The target is methylated-DNA--[protein]-cysteine S-methyltransferase from a Chloroflexota bacterium.

Target sequence: MFYSSRIPNRRSAPVKHTLCETNLGWVAIGIDRGAICAATLPGTKEAARKAVLEWDAEEPAAPAEARPLVDLIRRAAEGKPVSVNGHVRITTGTPFQRAVWKALLAIPRGATVSYADIARRVGRPGAARAVGQAVGSNPVPLLIPCHRVLASGGGLGGFGGGLKMKRALLRQEGVAA

Starting antibody Fv, with heavy (H:) and light (L:) chains each numbered sequentially: VH: EVQLVQSGAEVKKPGASVKVSCKASGYSPIRKRIYWVRQAPGQGLEWIGEIDLNDGETNFNEKFKSRATLTVDTSTSTAYLELSSLRSEDTAVYYCARLRQLAYWGQGTLVTVSS VL: DIQMTQSPSSLSASVGDRVTITCKASQNIKKKLAWFQQKPGKAPKGLIYSADNLKSGVPSRFSGSGSGTDFTLTISSLQPEDFATYYCQQYYSSPTTFGQGTKVEIK

Nothing here was measured in a lab: every structure and every outcome is a computer prediction.

## H:Tyr27→Gln + H:Gln101→Ala

In heavy-chain loop CDR-H1, H:Tyr27 rests against the target's Ser137 and hydrogen-bonds to its backbone. In CDR-H3, H:Gln101 leans on the target's Leu53. True or false: swapping them for glutamine and alanine would boost affinity?

True, predicted affinity goes up, and this variant becomes the incumbent, the design on which further edits are made. H:Gln27 still touches Ser137 but has no hydrogen bond to it, and H:Ala101 has no lasting contact. Losing contacts doesn't explain a gain, and this variant alone can't apportion the credit.

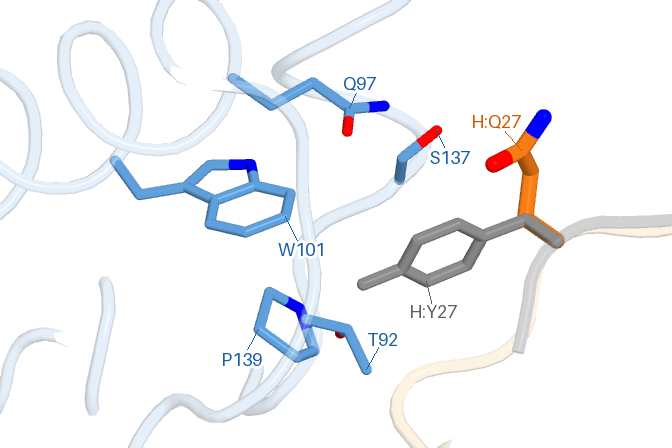
H:Tyr27→Gln near Ser137 and Pro139, with the old side chain in gray, the new one in orange and target residues in blue. These views use one predicted model apiece and draw its polar contacts as dashes; only those that persist from model to model count as bonds in the text.

## H:Glu57→Phe + H:Tyr104→Pro

H:Glu57, in CDR-H2, grazes the target's Arg10 and Arg11, while H:Tyr104, in CDR-H3, lies against Leu53 and Glu54 on a target helix. What should we expect from phenylalanine and proline here?

Much weaker predicted binding, so the incumbent stays. No reliable binding arrangement emerges, leaving no new contacts to read. Removing an acid near arginines could hurt, as could trading a broad ring for backbone-constraining proline.

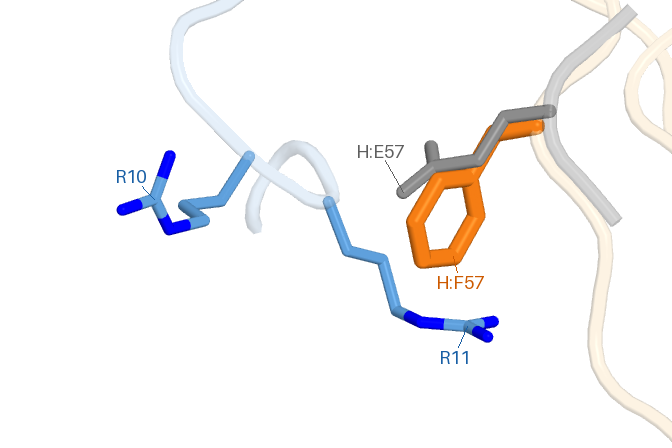
H:Glu57→Phe near Arg10 and Arg11, with the variant laid onto the earlier design's pose.

## L:Tyr91→Arg

L:Tyr91, in CDR-L3, presses against the target's Glu58 and hydrogen-bonds to it. Does arginine tend to improve or spoil binding?

It spoils predicted binding badly and is dropped. Despite the opposite charges, L:Arg91 never settles against Glu58. The antibody slides, and H:Leu99 loses Leu53 while H:Leu102 picks it up. Tyrosine probably offers a shape and hydrogen-bond position that a flexible arginine can't reproduce.

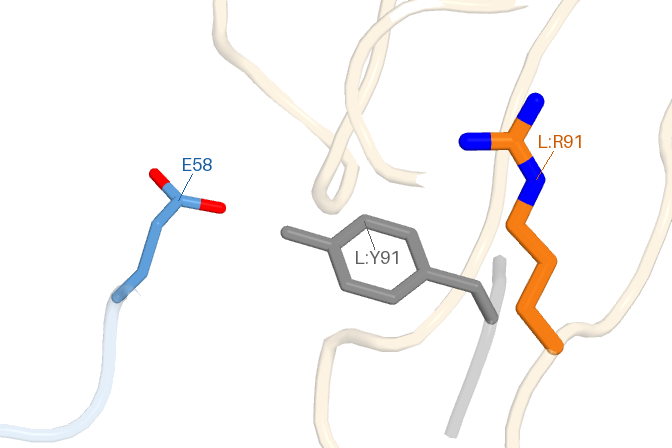
L:Tyr91→Arg beside the target's Glu58.

## H:Ile30→Phe

H:Ile30, in CDR-H1, sits on a hydrophobic target patch formed by Val15, Ala38 and Trp55. True or false: a larger phenylalanine would raise affinity?

False; predicted affinity stays about level, and isoleucine is kept. H:Phe30 holds the same partners and also reaches Cys37. The patch seems to accept either nonpolar shape without rewarding the extra bulk.

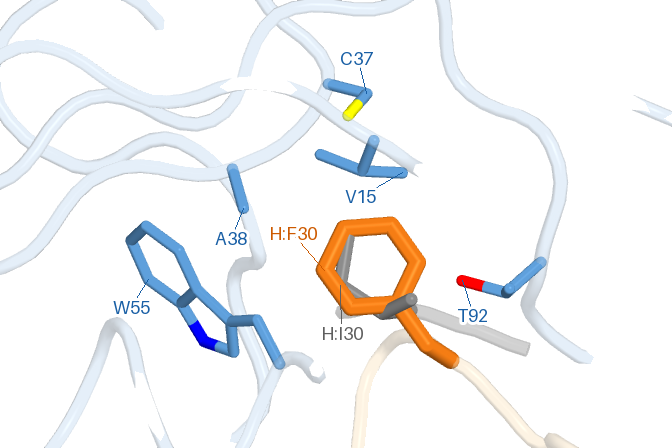
H:Ile30→Phe among Val15, Cys37, Ala38 and Trp55.

## H:Gln27→Tyr

The incumbent's H:Gln27 rests against Ser137. What is the expected effect of restoring tyrosine while keeping H:Ala101?

Essentially no effect on predicted binding, so glutamine stays. The hydrogen bond to Ser137's backbone returns, but H:Pro29 loses its backbone hydrogen bond to Thr92, and H:Val2 leaves Glu54. These changes may cancel. Since either residue serves at position 27, the first variant's gain probably came from H:Gln101→Ala.

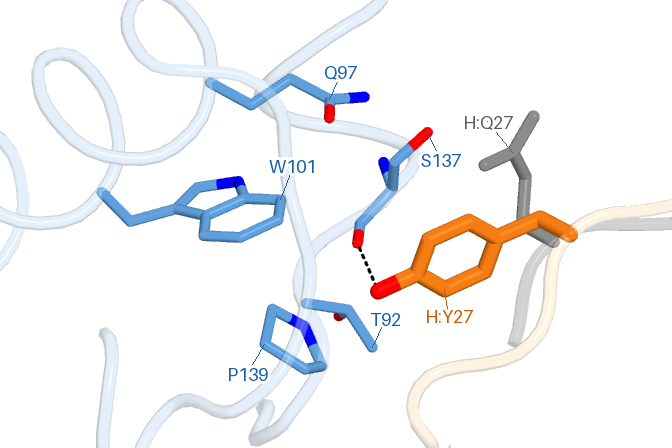
H:Gln27→Tyr near Thr92, Ser137 and Pro139.

## H:Tyr104→Phe

H:Tyr104 lies across Leu53 and Glu54. Phenylalanine is the same ring without the hydroxyl, so does this edit help or harm?

It helps predicted binding, and the variant is the new incumbent. H:Phe104 keeps both partners. Meanwhile H:Val2 leaves Glu54, and H:Glu1 no longer sits close to that like charge. Relief of this repulsion may contribute, or a wholly nonpolar ring may simply suit Leu53 better.

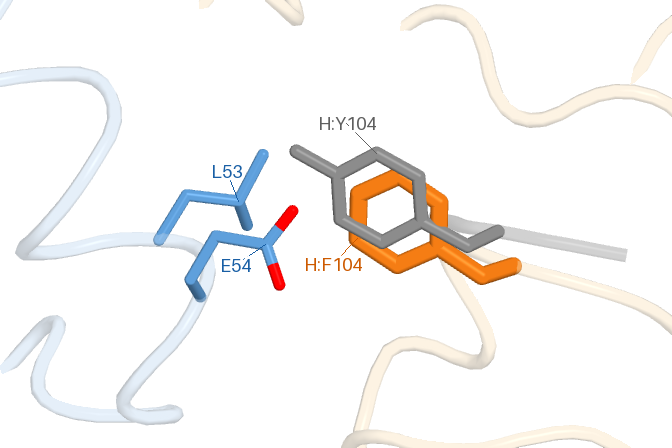
H:Tyr104→Phe against Leu53 and Glu54.

## L:Ser93→Ala + L:Ser94→His

Neither of these CDR-L3 serines has a persistent contact with the target. True or false: alanine and histidine would strengthen binding?

False; predicted affinity is about the same, and both serines remain. The antibody repositions somewhat, but neither new residue engages the target. This part of the loop appears to lie outside the working interface.

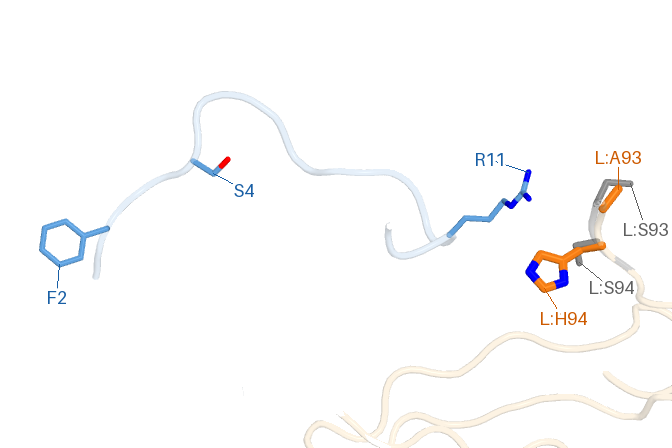
L:Ser93→Ala + L:Ser94→His, with the target's Phe2, Ser4 and Arg11.

## H:Arg31→Ile + H:Arg100→Asn

H:Arg31, in CDR-H1, only brushes Thr91 and Thr92. H:Arg100, in CDR-H3, forms salt bridges with Asp56 and Glu59, makes backbone hydrogen bonds with Asp56 and rests against Pro14. What should replacing both with neutral residues do?

It is expected to diminish binding sharply, and the incumbent stands. The antibody docks differently, with H:Ile31 skimming Phe2, Tyr3 and Ile7. H:Asn100 touches and hydrogen-bonds to Asp56 but cannot form salt bridges. Lost charge pairing is a likely cause, though the edits aren't separated here.

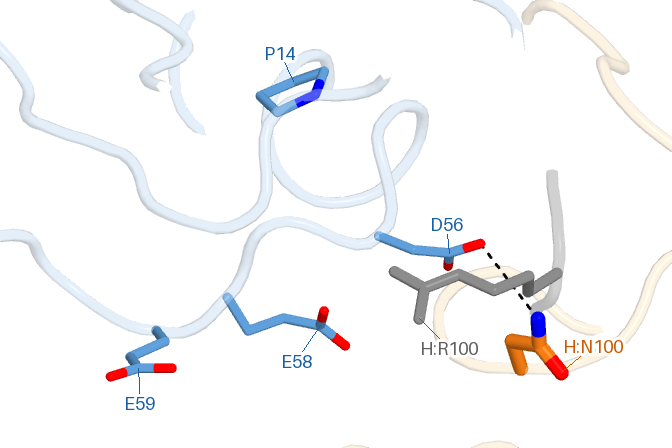
H:Arg100→Asn near Pro14, Asp56, Glu58 and Glu59.

## H:Arg100→Thr

Here only H:Arg100 changes, the residue linking Pro14, Asp56 and Glu59. Does a small, polar threonine improve or spoil binding?

It spoils predicted binding severely and is discarded. H:Thr100 merely touches Asp56. As the antibody moves, H:Leu99 loses Leu53 and Asp56, and L:Lys32 loses its salt bridge to Glu59. New hydrogen bonds elsewhere don't make up for it, suggesting that the long, positive arginine also holds its neighbors in place.

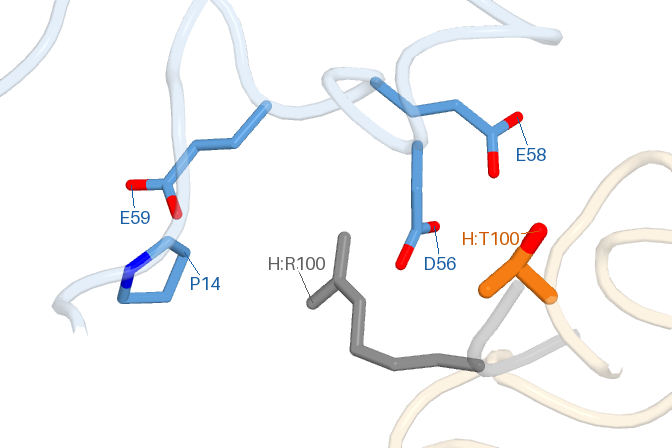
H:Arg100→Thr near Pro14, Asp56 and Glu59.

## H:Arg98→Phe

In the incumbent, H:Arg98 of CDR-H3 forms a salt bridge with Glu54. True or false: phenylalanine would increase affinity?

False; predicted affinity falls steeply, so arginine stays. H:Phe98 hardly reaches Glu54, and the negative H:Glu1 is again close to that acid. Exchanging an attraction for a repulsion plausibly outweighs a new contact between H:Ala103 and Leu53.

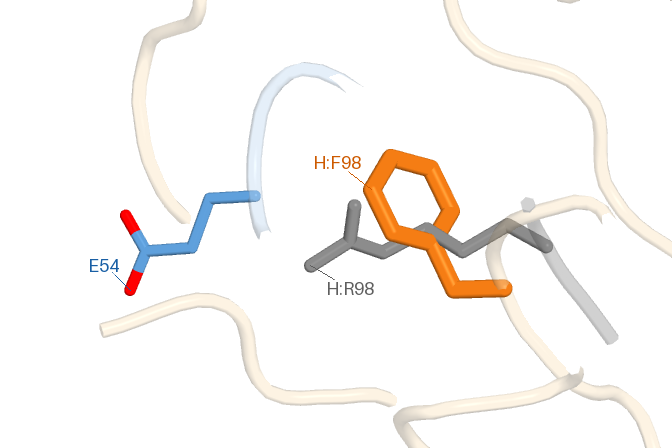
H:Arg98→Phe beside Glu54.

## H:Arg100→Tyr

Tyrosine is large and can donate a hydrogen bond. What is its expected effect in place of H:Arg100, the partner of Pro14, Asp56 and Glu59?

Binding is expected to drop a long way, and the incumbent is unchanged. H:Tyr100 touches only Asp56. As with threonine, the antibody moves, H:Leu99 loses its hold and L:Lys32 parts from Glu59. Small and large neutral residues fare alike, which points to a need for positive charge on this acidic loop.

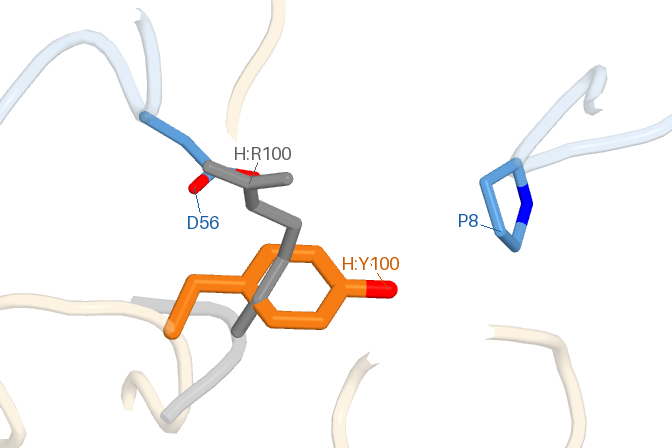
H:Arg100→Tyr near Pro8 and Asp56, with the old binder laid onto the new pose.

## H:Arg98→Lys + L:Ser50→Asn

H:Arg98 pairs with Glu54, and L:Ser50, in CDR-L2, just grazes Glu58. Both edits are conservative, so do they tend to help or hurt?

Together they hurt predicted binding greatly, and neither is kept. H:Lys98 finds no stable partner, while L:Asn50 still only grazes Glu58. Both H:Arg100 and L:Lys32 lose their salt bridges to Glu59, so the cost may come from disruption beyond the edited sites.

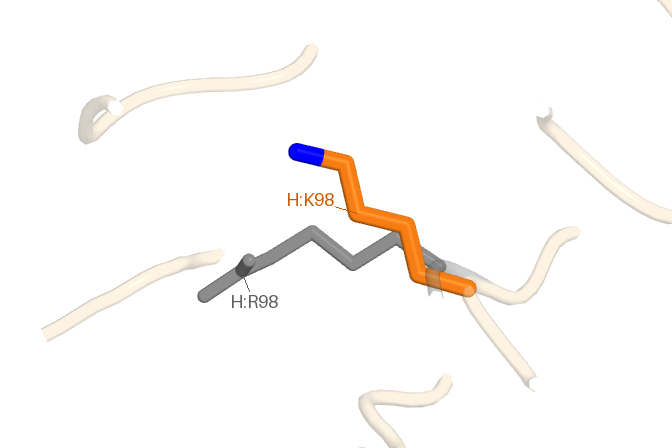
H:Arg98→Lys, with the old binder laid onto the new pose and no target residue close enough to draw.

## H:Arg98→Lys

Now the same edit comes alone, keeping a positive charge where H:Arg98 meets Glu54. True or false: lysine would boost affinity?

False; predicted affinity goes down, and arginine is retained. H:Lys98 again fails to engage the target, the antibody shifts, and H:Pro29 loses its hydrogen bond to Thr92. Arginine's longer reach and broad charged tip probably matter as well as its charge. The drop is milder than for the pair, suggesting that L:Ser50→Asn added to that loss.

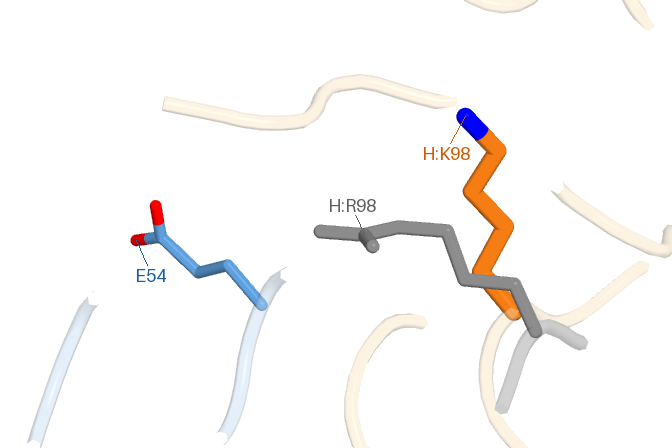
H:Arg98→Lys beside Glu54.

## H:Ala103→Pro + L:Ser94→Tyr

H:Ala103, in CDR-H3, lightly touches Leu53, while L:Ser94 has no regular target partner. What should proline and tyrosine do to binding?

They are expected to weaken it markedly, so the incumbent holds. L:Tyr94 reaches Arg11, but H:Pro103 is out of contact. The antibody moves, pulling H:Leu99 off Leu53 and Asp56, and H:Arg100 off Pro14. Proline may distort CDR-H3, or the new tyrosine contact may tilt the antibody; this variant can't say which.

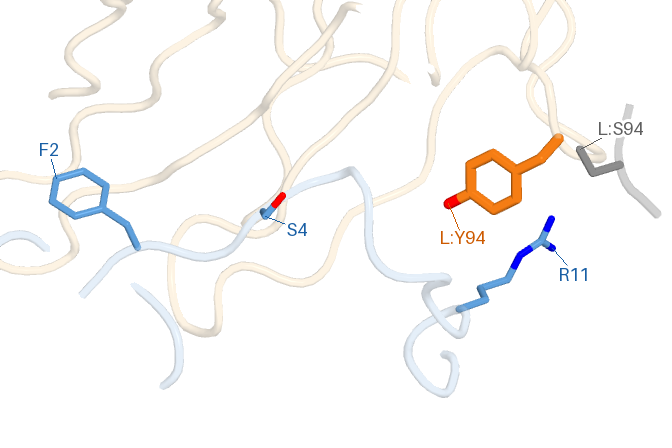
L:Ser94→Tyr with the target's Phe2, Ser4 and Arg11.

## H:Arg31→Glu

H:Arg31 makes only glancing contact with Thr91 and Thr92. Does reversing its charge improve or spoil binding?

It spoils predicted binding heavily and is set aside. H:Glu31 still brushes Thr92, but the antibody shifts, H:Leu99 loses Leu53 and Asp56, and H:Arg100 loses Pro14. L:Lys32 gains a salt bridge to Asp56, to no overall benefit. The faint local contacts don't explain so large a fall; added negative charge may be unwelcome facing a site rich in acids.

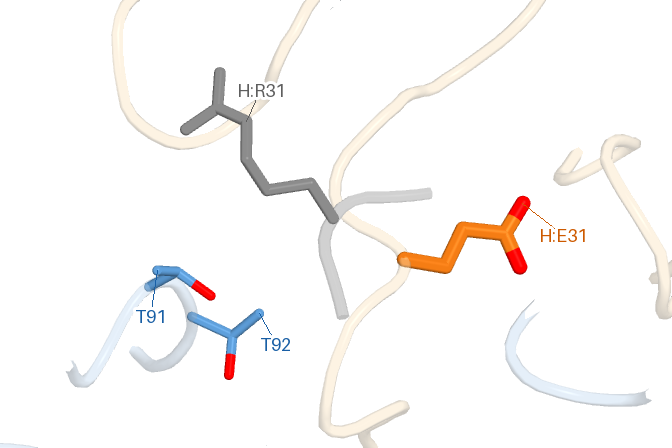
H:Arg31→Glu near Thr91 and Thr92.

## H:Ser28→Pro + L:Ser94→Asn

H:Ser28, in CDR-H1, skims Thr92, and L:Ser94 stays clear of the target. True or false: proline and asparagine would raise affinity?

False; predicted affinity drops sharply, and neither edit is adopted. Neither new residue holds on to the target, and H:Gln27 loses Ser137, although H:Ile30 gains Cys37. A second proline beside H:Pro29 could reshape CDR-H1, but without a variant separating the edits that remains a guess.

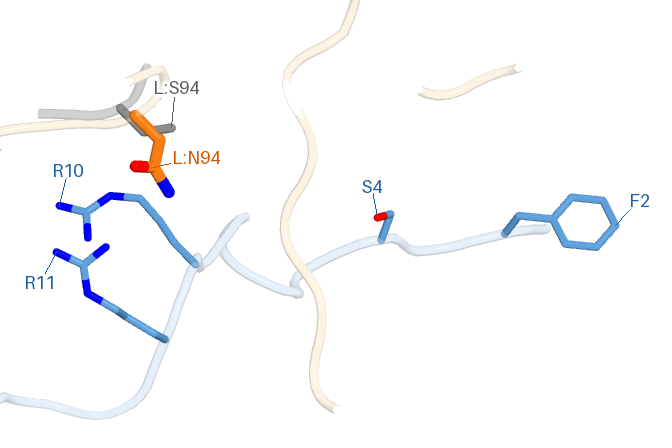
L:Ser94→Asn with the target's Phe2, Ser4, Arg10 and Arg11.

## What this target wants

The best design carries H:Tyr27→Gln + H:Gln101→Ala + H:Tyr104→Phe. Its interface is modelled with confidence, and it is predicted to bind far better than the starting antibody.

Final sequence: VH: EVQLVQSGAEVKKPGASVKVSCKASGQSPIRKRIYWVRQAPGQGLEWIGEIDLNDGETNFNEKFKSRATLTVDTSTSTAYLELSSLRSEDTAVYYCARLRALAFWGQGTLVTVSS VL: DIQMTQSPSSLSASVGDRVTITCKASQNIKKKLAWFQQKPGKAPKGLIYSADNLKSGVPSRFSGSGSGTDFTLTISSLQPEDFATYYCQQYYSSPTTFGQGTKVEIK

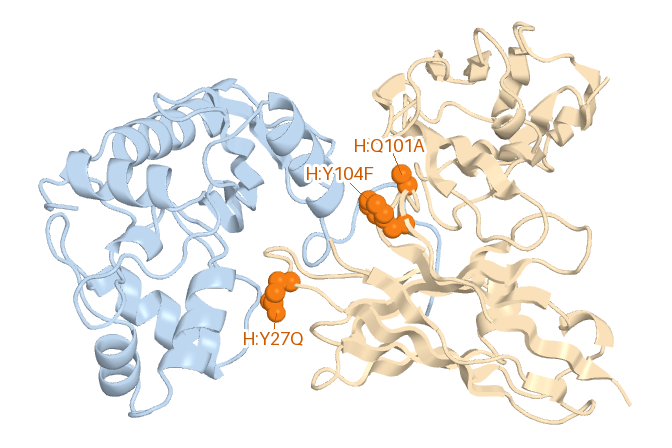
The final complex, with the target in pale blue, the binder in pale orange and side chains that differ from the start as orange spheres.

The predictions favor well-placed positive charges facing the target's acidic stretch: H:Arg98 for Glu54, and H:Arg100 for Asp56 and Glu59. Even lysine falls short at position 98. L:Lys32 pairs with Glu58 and Glu59, though it was never varied, and tyrosine suits L:91 far better than arginine.

They also favor nonpolar contact in two places. H:Leu99 and H:Phe104 cover Leu53, alongside L:Tyr49 and L:Lys55, with phenylalanine preferred to tyrosine at H:104 and a small alanine apparently helpful at H:101. H:Pro29 and H:Ile30 cover the patch around Trp55, where phenylalanine at H:30 does about as well. Position H:27 takes glutamine or tyrosine.

The predictions argue against removing either CDR-H3 arginine or putting an acid at H:31. New loop prolines deserve caution too, since every variant with one fared much worse, although each also carried another edit.